# A nanobody against an archaeal NAD(P)H-hydrate epimerase

The starting design is a nanobody (VHH) that rests its CDR2 and CDR3 loops on a patch of helix, strand and loop in NAD(P)H-hydrate epimerase from Archaea.

Target sequence: MISTQEMKQLEDNCGISKGVLMENAGRGIAKALQDKFDIKNKKILIVSYHGNNGGDGFAAAGNLCDDAEVDVLFVGDDSKLKEEALTNFKKIENNDKVQILTLEAVDFSDYDIILDAIFGIGINGEIKDPLATLIKNLGKSKAIKVSIDVPSGINPDTGEKANVFFDPDLIITMHDIKKGLEGYKDKTVIVDIGIKN

Starting nanobody: QVQLQESGGGLVQAGGSLRLSCAASGSTSSIYSTGWYRQAPGKEREFVATIYLFGSTNYADSVKGRFTISRDNAKNTVYLQMNSLKPEDTAVYYCAVSLRYTPRSESEYDYWGQGTQVTVSS

Numbering is sequential along each chain, with no antibody scheme. In CDR2, Phe54 lies against target Asp78, Leu81, Leu86, Phe89 and Lys90, while the loop hydrogen-bonds to target Glu93. In CDR3, Tyr101 meets target Phe74, Phe89, Ile100 and Thr102 and hydrogen-bonds to target Asp78.

All structures and outcomes here are computed, not measured. Each step makes substitutions in the parent, the best nanobody so far.

## CDR2 and target Glu93

Step 1. Leu53 touches target Asp78, while Ser56 and Glu108 hydrogen-bond to target Glu93 and Gln99 respectively. What follows from Leu53 to Trp, Ser56 to Val and Glu108 to Asp?

Prediction: Computed binding goes down. Trp53 adds a hydrogen bond to target Asp78 and Asp108 keeps the bond to Gln99, but Val56 only leans on target Glu93 and Asn94. Losing the serine hydroxyl may outweigh the additions.

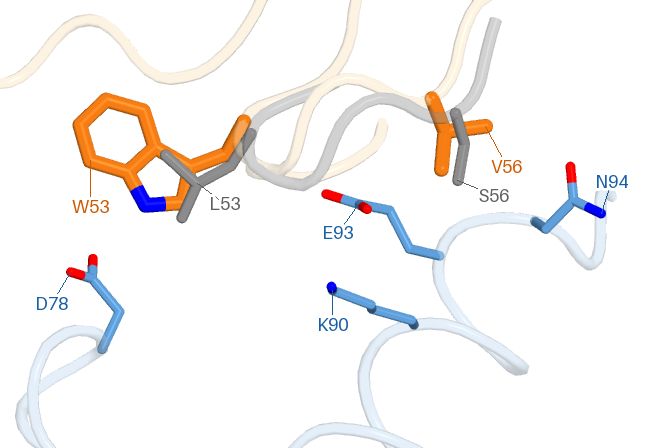
Leu53 to Trp and Ser56 to Val near target Asp78 and Glu93, with old side chains gray, new ones orange and target residues blue. Here and below, any dashes link polar atoms that lie close in one sampled model; some don't hold up in repeat predictions, and the text doesn't count them.

Step 2. Tyr52 rests on target Glu93, and Arg100 grazes target Gln99 and Leu101. How do Tyr52 to Phe and Arg100 to Asp fare?

Prediction: They bring a large predicted loss, with no reliable placement of the nanobody. Reversing a charge near this acidic surface is a plausible cause.

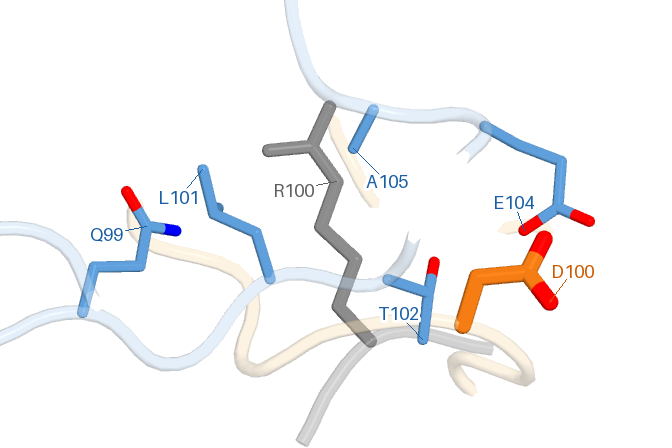
Arg100 to Asp, overlaid on the parent's pose near target Gln99, Leu101 and Glu104.

Step 3. Tyr52 and Ser56 contact target Glu93, and Phe54 covers the hydrophobic patch around target Phe89. What about Tyr52 to Asn, Phe54 to Tyr and Ser56 to Asp?

Prediction: The variant ranks far lower, and its pose is uncertain. Asp56 may repel target Glu93, though the other substitutions could also disturb packing.

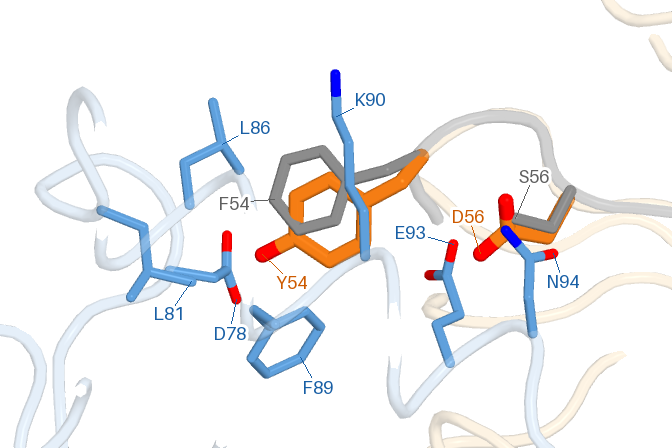
Phe54 to Tyr and Ser56 to Asp, overlaid on the parent's pose near target Phe89 and Glu93.

## Around target Asp78 and Asp96

Step 4. Tyr32 in CDR1 brushes target Asp78 and Thr102. Arg104 touches target Asp96 and hydrogen-bonds to the target backbone at Asn95 and Val98. What do Tyr32 to Lys and Arg104 to His do?

Prediction: Computed binding goes up, and this becomes the parent. Lys32 forms a salt bridge with target Asp78, while His104 lies against target Asp96 and Gln99. The charge pair may repay the lost hydrogen bonds, but neither substitution is tested alone.

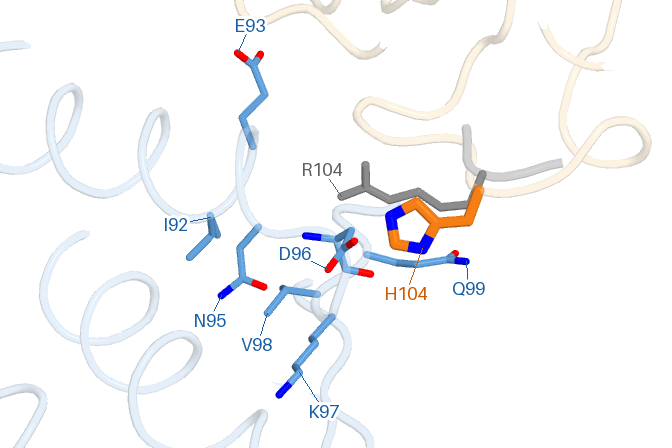
Arg104 to His beside target Asn95, Asp96, Val98 and Gln99.

Step 5. Leu53 touches target Asp78, Tyr101 hydrogen-bonds to it, and His104 meets target Asp96 and Gln99. What comes of Leu53 to Phe, Tyr101 to Phe and His104 to Arg?

Prediction: The predicted effect is strongly negative. Phe53 keeps leucine's contacts and Arg104 again bonds to the target backbone, but Phe101 loses the hydrogen bonds to target Asp78 and the Ile100 backbone. The missing hydroxyl is a likely contributor.

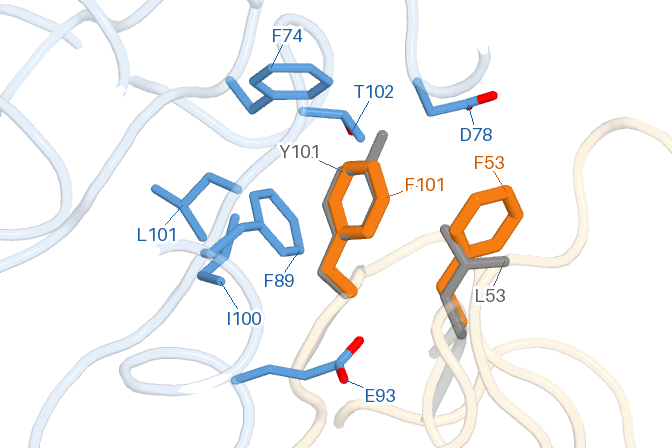
Tyr101 to Phe and Leu53 to Phe near target Phe74, Asp78 and Phe89.

## The hydrophobic patch and its rim

Step 6. Tyr52 meets target Glu93, Phe54 spans the patch from target Asp78 to Glu93, and Leu99 skims target Thr102. How do Tyr52 to Phe, Phe54 to Leu and Leu99 to Met compare?

Prediction: This is a predicted gain, and all three carry forward. Leu54 gives up target Asp78 and Leu81 but adds a backbone hydrogen bond to target Lys90, as Ser56 does to target Glu93. Phe52 and Met99 keep their predecessors' contacts. The smaller leucine may let CDR2 settle closer, though its share is not isolated.

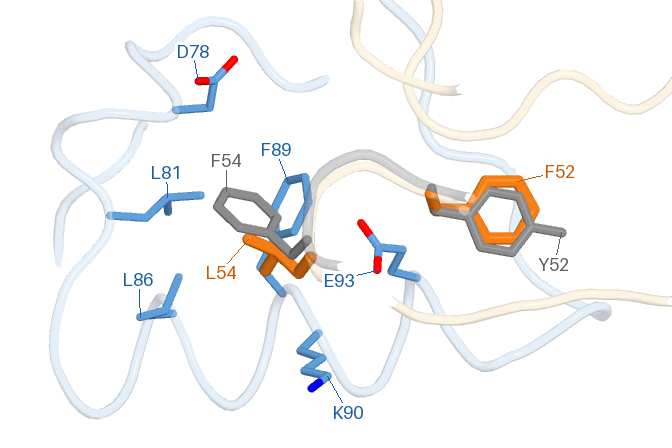
Phe54 to Leu and Tyr52 to Phe near target Leu86, Phe89, Lys90 and Glu93.

Step 7. Leu53 touches target Asp78, Leu54 covers target Leu86 and Phe89, and binder Thr102 hydrogen-bonds to the backbone of target Ile100. What happens with Leu53 to Tyr, Leu54 to Lys and Thr102 to Phe?

Prediction: Computed binding drops sharply, leaving no trustworthy pose. A charge on the hydrophobic patch and the loss of threonine's hydroxyl could both be costly.

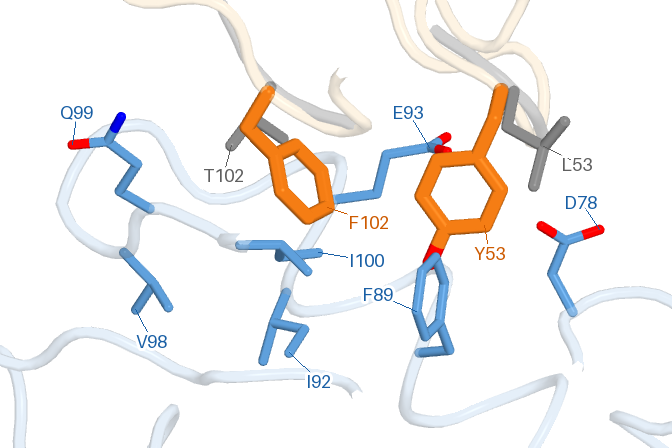
Thr102 to Phe and Leu53 to Tyr, overlaid on the parent's pose near target Asp78, Glu93 and Ile100.

Step 8. Gly55 just reaches target Glu93, Ser56 hydrogen-bonds to it, and Tyr101 bonds to target Asp78. What is the effect of Gly55 to Asn, Ser56 to Thr and Tyr101 to Trp?

Prediction: They are predicted to weaken binding greatly, and the interface is unresolved. Tryptophan may not fit the tyrosine site, or the larger residues may strain CDR2.

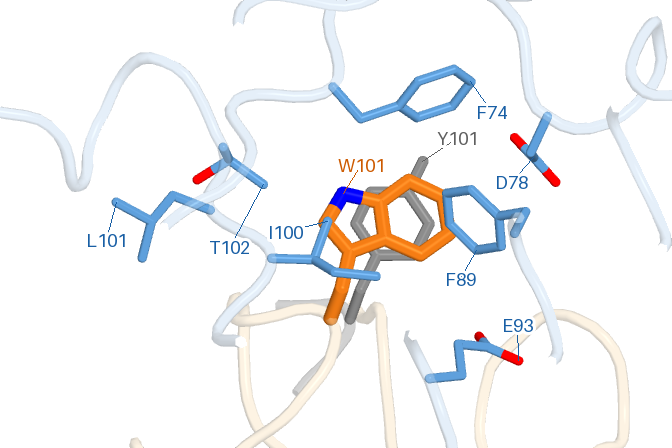
Tyr101 to Trp among target Phe74, Asp78, Phe89 and Ile100.

Step 9. Phe52 and Ser56 contact target Glu93, while Leu54 sits on target Leu86, Phe89 and Lys90. Where do Phe52 to Tyr, Leu54 to Arg and Ser56 to Val lead?

Prediction: The design ranks far below the parent and cannot be placed with confidence. Arginine probably suits the patch poorly, and valine cannot supply serine's side-chain hydrogen bond.

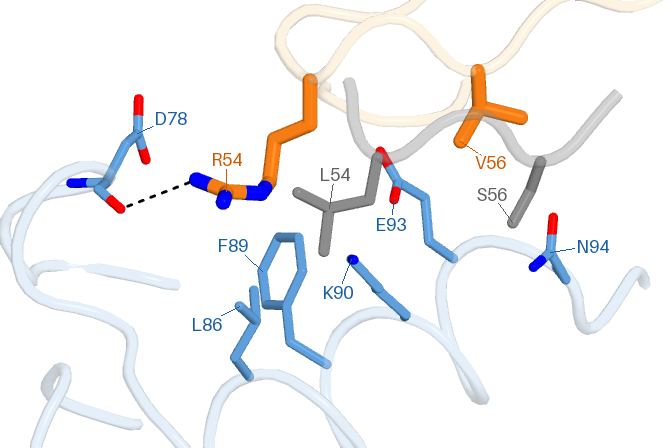
Leu54 to Arg and Ser56 to Val near target Leu86, Phe89 and Glu93.

Step 10. Lys32 pairs with target Asp78, and Phe52 rests on target Glu93. What about Lys32 to Ile with Phe52 to Tyr?

Prediction: A large predicted loss follows, without a dependable pose. Earlier parents accommodate Tyr52, so removing the salt bridge is the likelier cause.

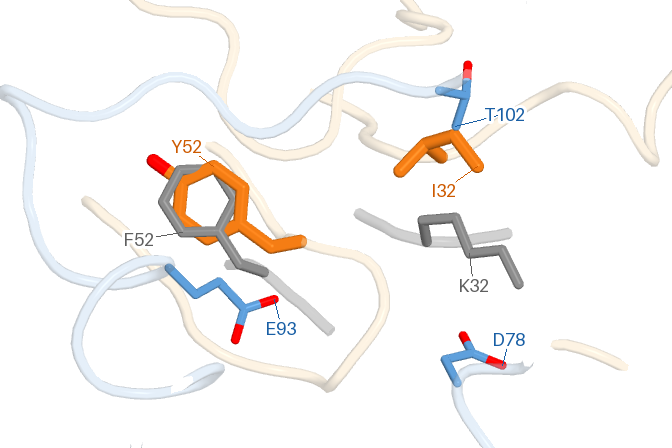
Phe52 to Tyr and Lys32 to Ile near target Asp78, Glu93 and Thr102.

## The site beside target Phe74

Step 11. The hydroxyls of Ser56 and Tyr101 bond to target Glu93 and Asp78 respectively. How do Ser56 to Thr and Tyr101 to Phe fare?

Prediction: Computed binding falls steeply, and no clear pose emerges. Phe101 is shared with step 5, again suggesting that the tyrosine hydroxyl matters, although Thr56 may contribute.

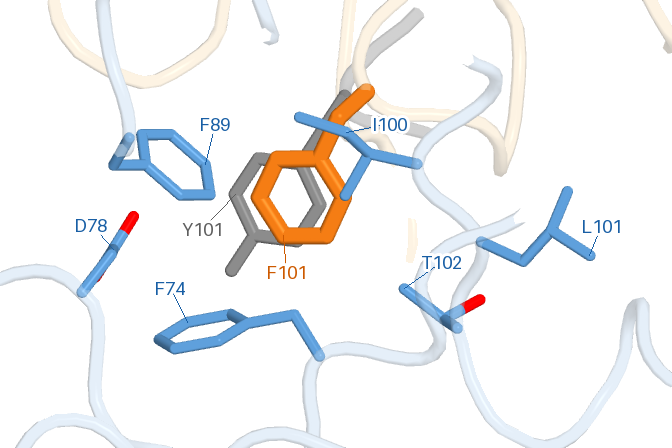
Tyr101 to Phe among target Phe74, Asp78, Phe89 and Ile100.

Step 12. Tyr101 nestles against target Phe74, Phe89 and Ile100 while bonding to target Asp78. What does Tyr101 to His do alone?

Prediction: Its predicted effect is strongly negative, and the pose becomes unreliable. Histidine can form hydrogen bonds, but its smaller, more polar ring probably cannot both fill the site and reach the aspartate.

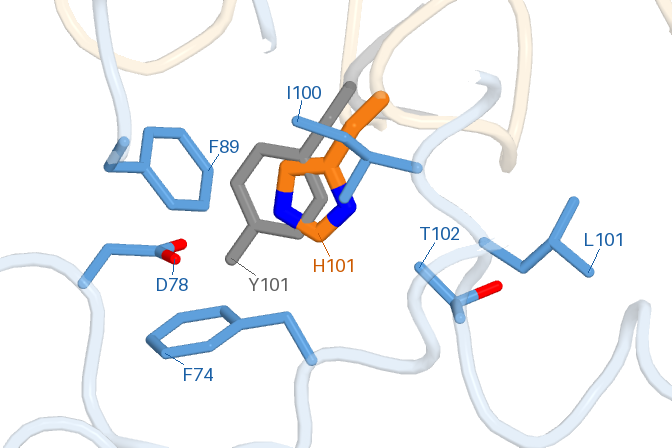
Tyr101 to His among target Phe74, Asp78, Phe89 and Ile100.

## The helix end at target Asn94

Step 13. Leu54 covers target Leu86 and Phe89, Ser56 contacts target Glu93 and Asn94, and Glu108 now only grazes target Gln99. What follows from Leu54 to Phe, Ser56 to Asn and Glu108 to Asp?

Prediction: Computed binding is about unchanged, so the parent stays. Phe54 regains target Asp78 and Leu81, Asn56 hydrogen-bonds to target Glu93 and the Lys90 backbone, and Asp108 makes no lasting contact. The additions may offset losing the backbone bonds gained in step 6.

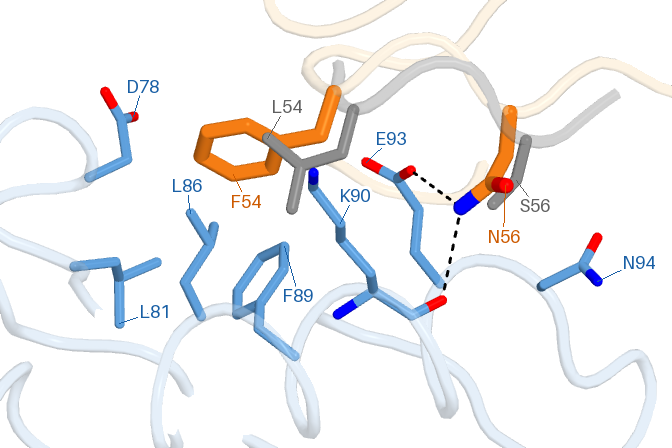
Leu54 to Phe and Ser56 to Asn near target Leu81, Lys90, Glu93 and Asn94.

Step 14. Leu54 occupies the hydrophobic patch, while Gly55 and Met99 lightly touch target Glu93 and Thr102 respectively. What comes of Leu54 to Lys, Gly55 to Lys and Met99 to Gln?

Prediction: The variant ranks lower and docks differently. Lys54 leaves the patch and hydrogen-bonds to target Asn94, Lys55 forms a salt bridge with target Asp96, and Gln99 has no consistent partner. These polar contacts apparently cannot replace the hydrophobic packing.

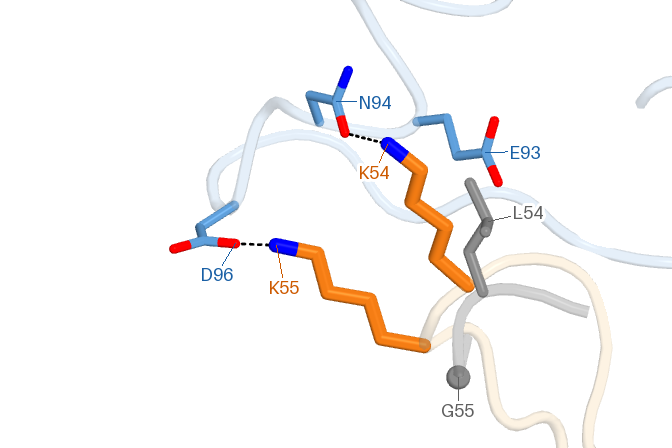
Leu54 to Lys and Gly55 to Lys near target Glu93, Asn94 and Asp96, with the parent overlaid on the variant's pose.

## CDR3 along the target loop and strand

Step 15. In the current parent, His104 lies against target Gln99. What does His104 to Tyr do?

Prediction: It is predicted to strengthen binding and is kept. Tyr104 rests on target Asp96, while binder Thr102 loses contact with target Glu93. The longer ring may cover the target loop better, though the contacts alone do not explain the gain.

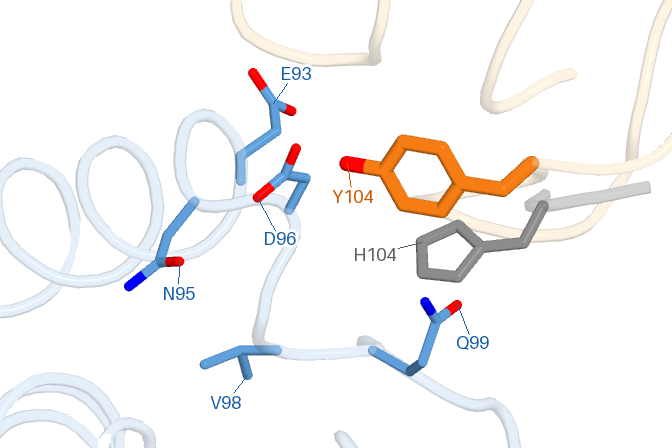
His104 to Tyr beside target Asn95, Asp96 and Gln99.

Step 16. Tyr101 hydrogen-bonds to target Asp78, and binder Thr102 to the backbone of target Ile100. How do Tyr101 to Phe and Thr102 to His compare?

Prediction: The predicted loss is large, with no settled pose. Both hydroxyls disappear, which probably loosens CDR3.

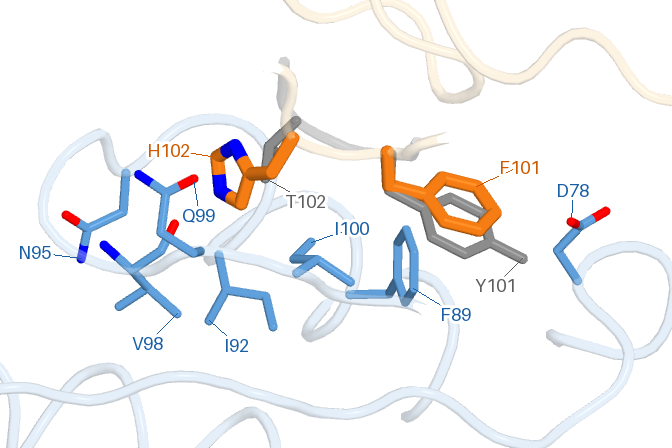
Tyr101 to Phe and Thr102 to His, overlaid on the parent's pose near target Asp78, Phe89 and Ile100.

## The whole interface

The best design comes from step 15 and ranks far above the start, with a confidently predicted interface. It carries Tyr32 to Lys, Tyr52 to Phe, Phe54 to Leu, Leu99 to Met and Arg104 to Tyr.

Final nanobody: QVQLQESGGGLVQAGGSLRLSCAASGSTSSIKSTGWYRQAPGKEREFVATIFLLGSTNYADSVKGRFTISRDNAKNTVYLQMNSLKPEDTAVYYCAVSMRYTPYSESEYDYWGQGTQVTVSS

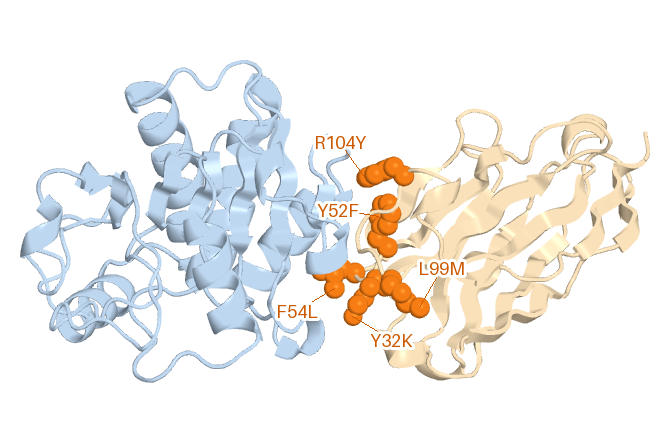
The final complex, with the target pale blue, the binder pale orange and side chains that differ from the start as orange spheres.

In CDR3, the predictions favor Tyr101, which combines hydrophobic packing with a hydrogen bond to target Asp78. Every variant replacing it ranks far lower. They also favor Tyr over His at 104, against target Asp96.

The other preferences rest on combined substitutions and are less certain. Binder Thr102 offers a small hydroxyl side chain to the target strand, and Lys32 offers a positive charge to target Asp78. CDR2 does best with a hydrophobic residue at 54 (Leu or Phe), a small neutral hydrogen-bond donor at 56 (Ser or Asn), and Phe52 and the loop backbone against target Glu93.

The predictions disfavor a positive charge at binder position 54, loss of the hydroxyl at 101 or 102, and possibly Val or Thr at 56 and Asp at 56 or 100.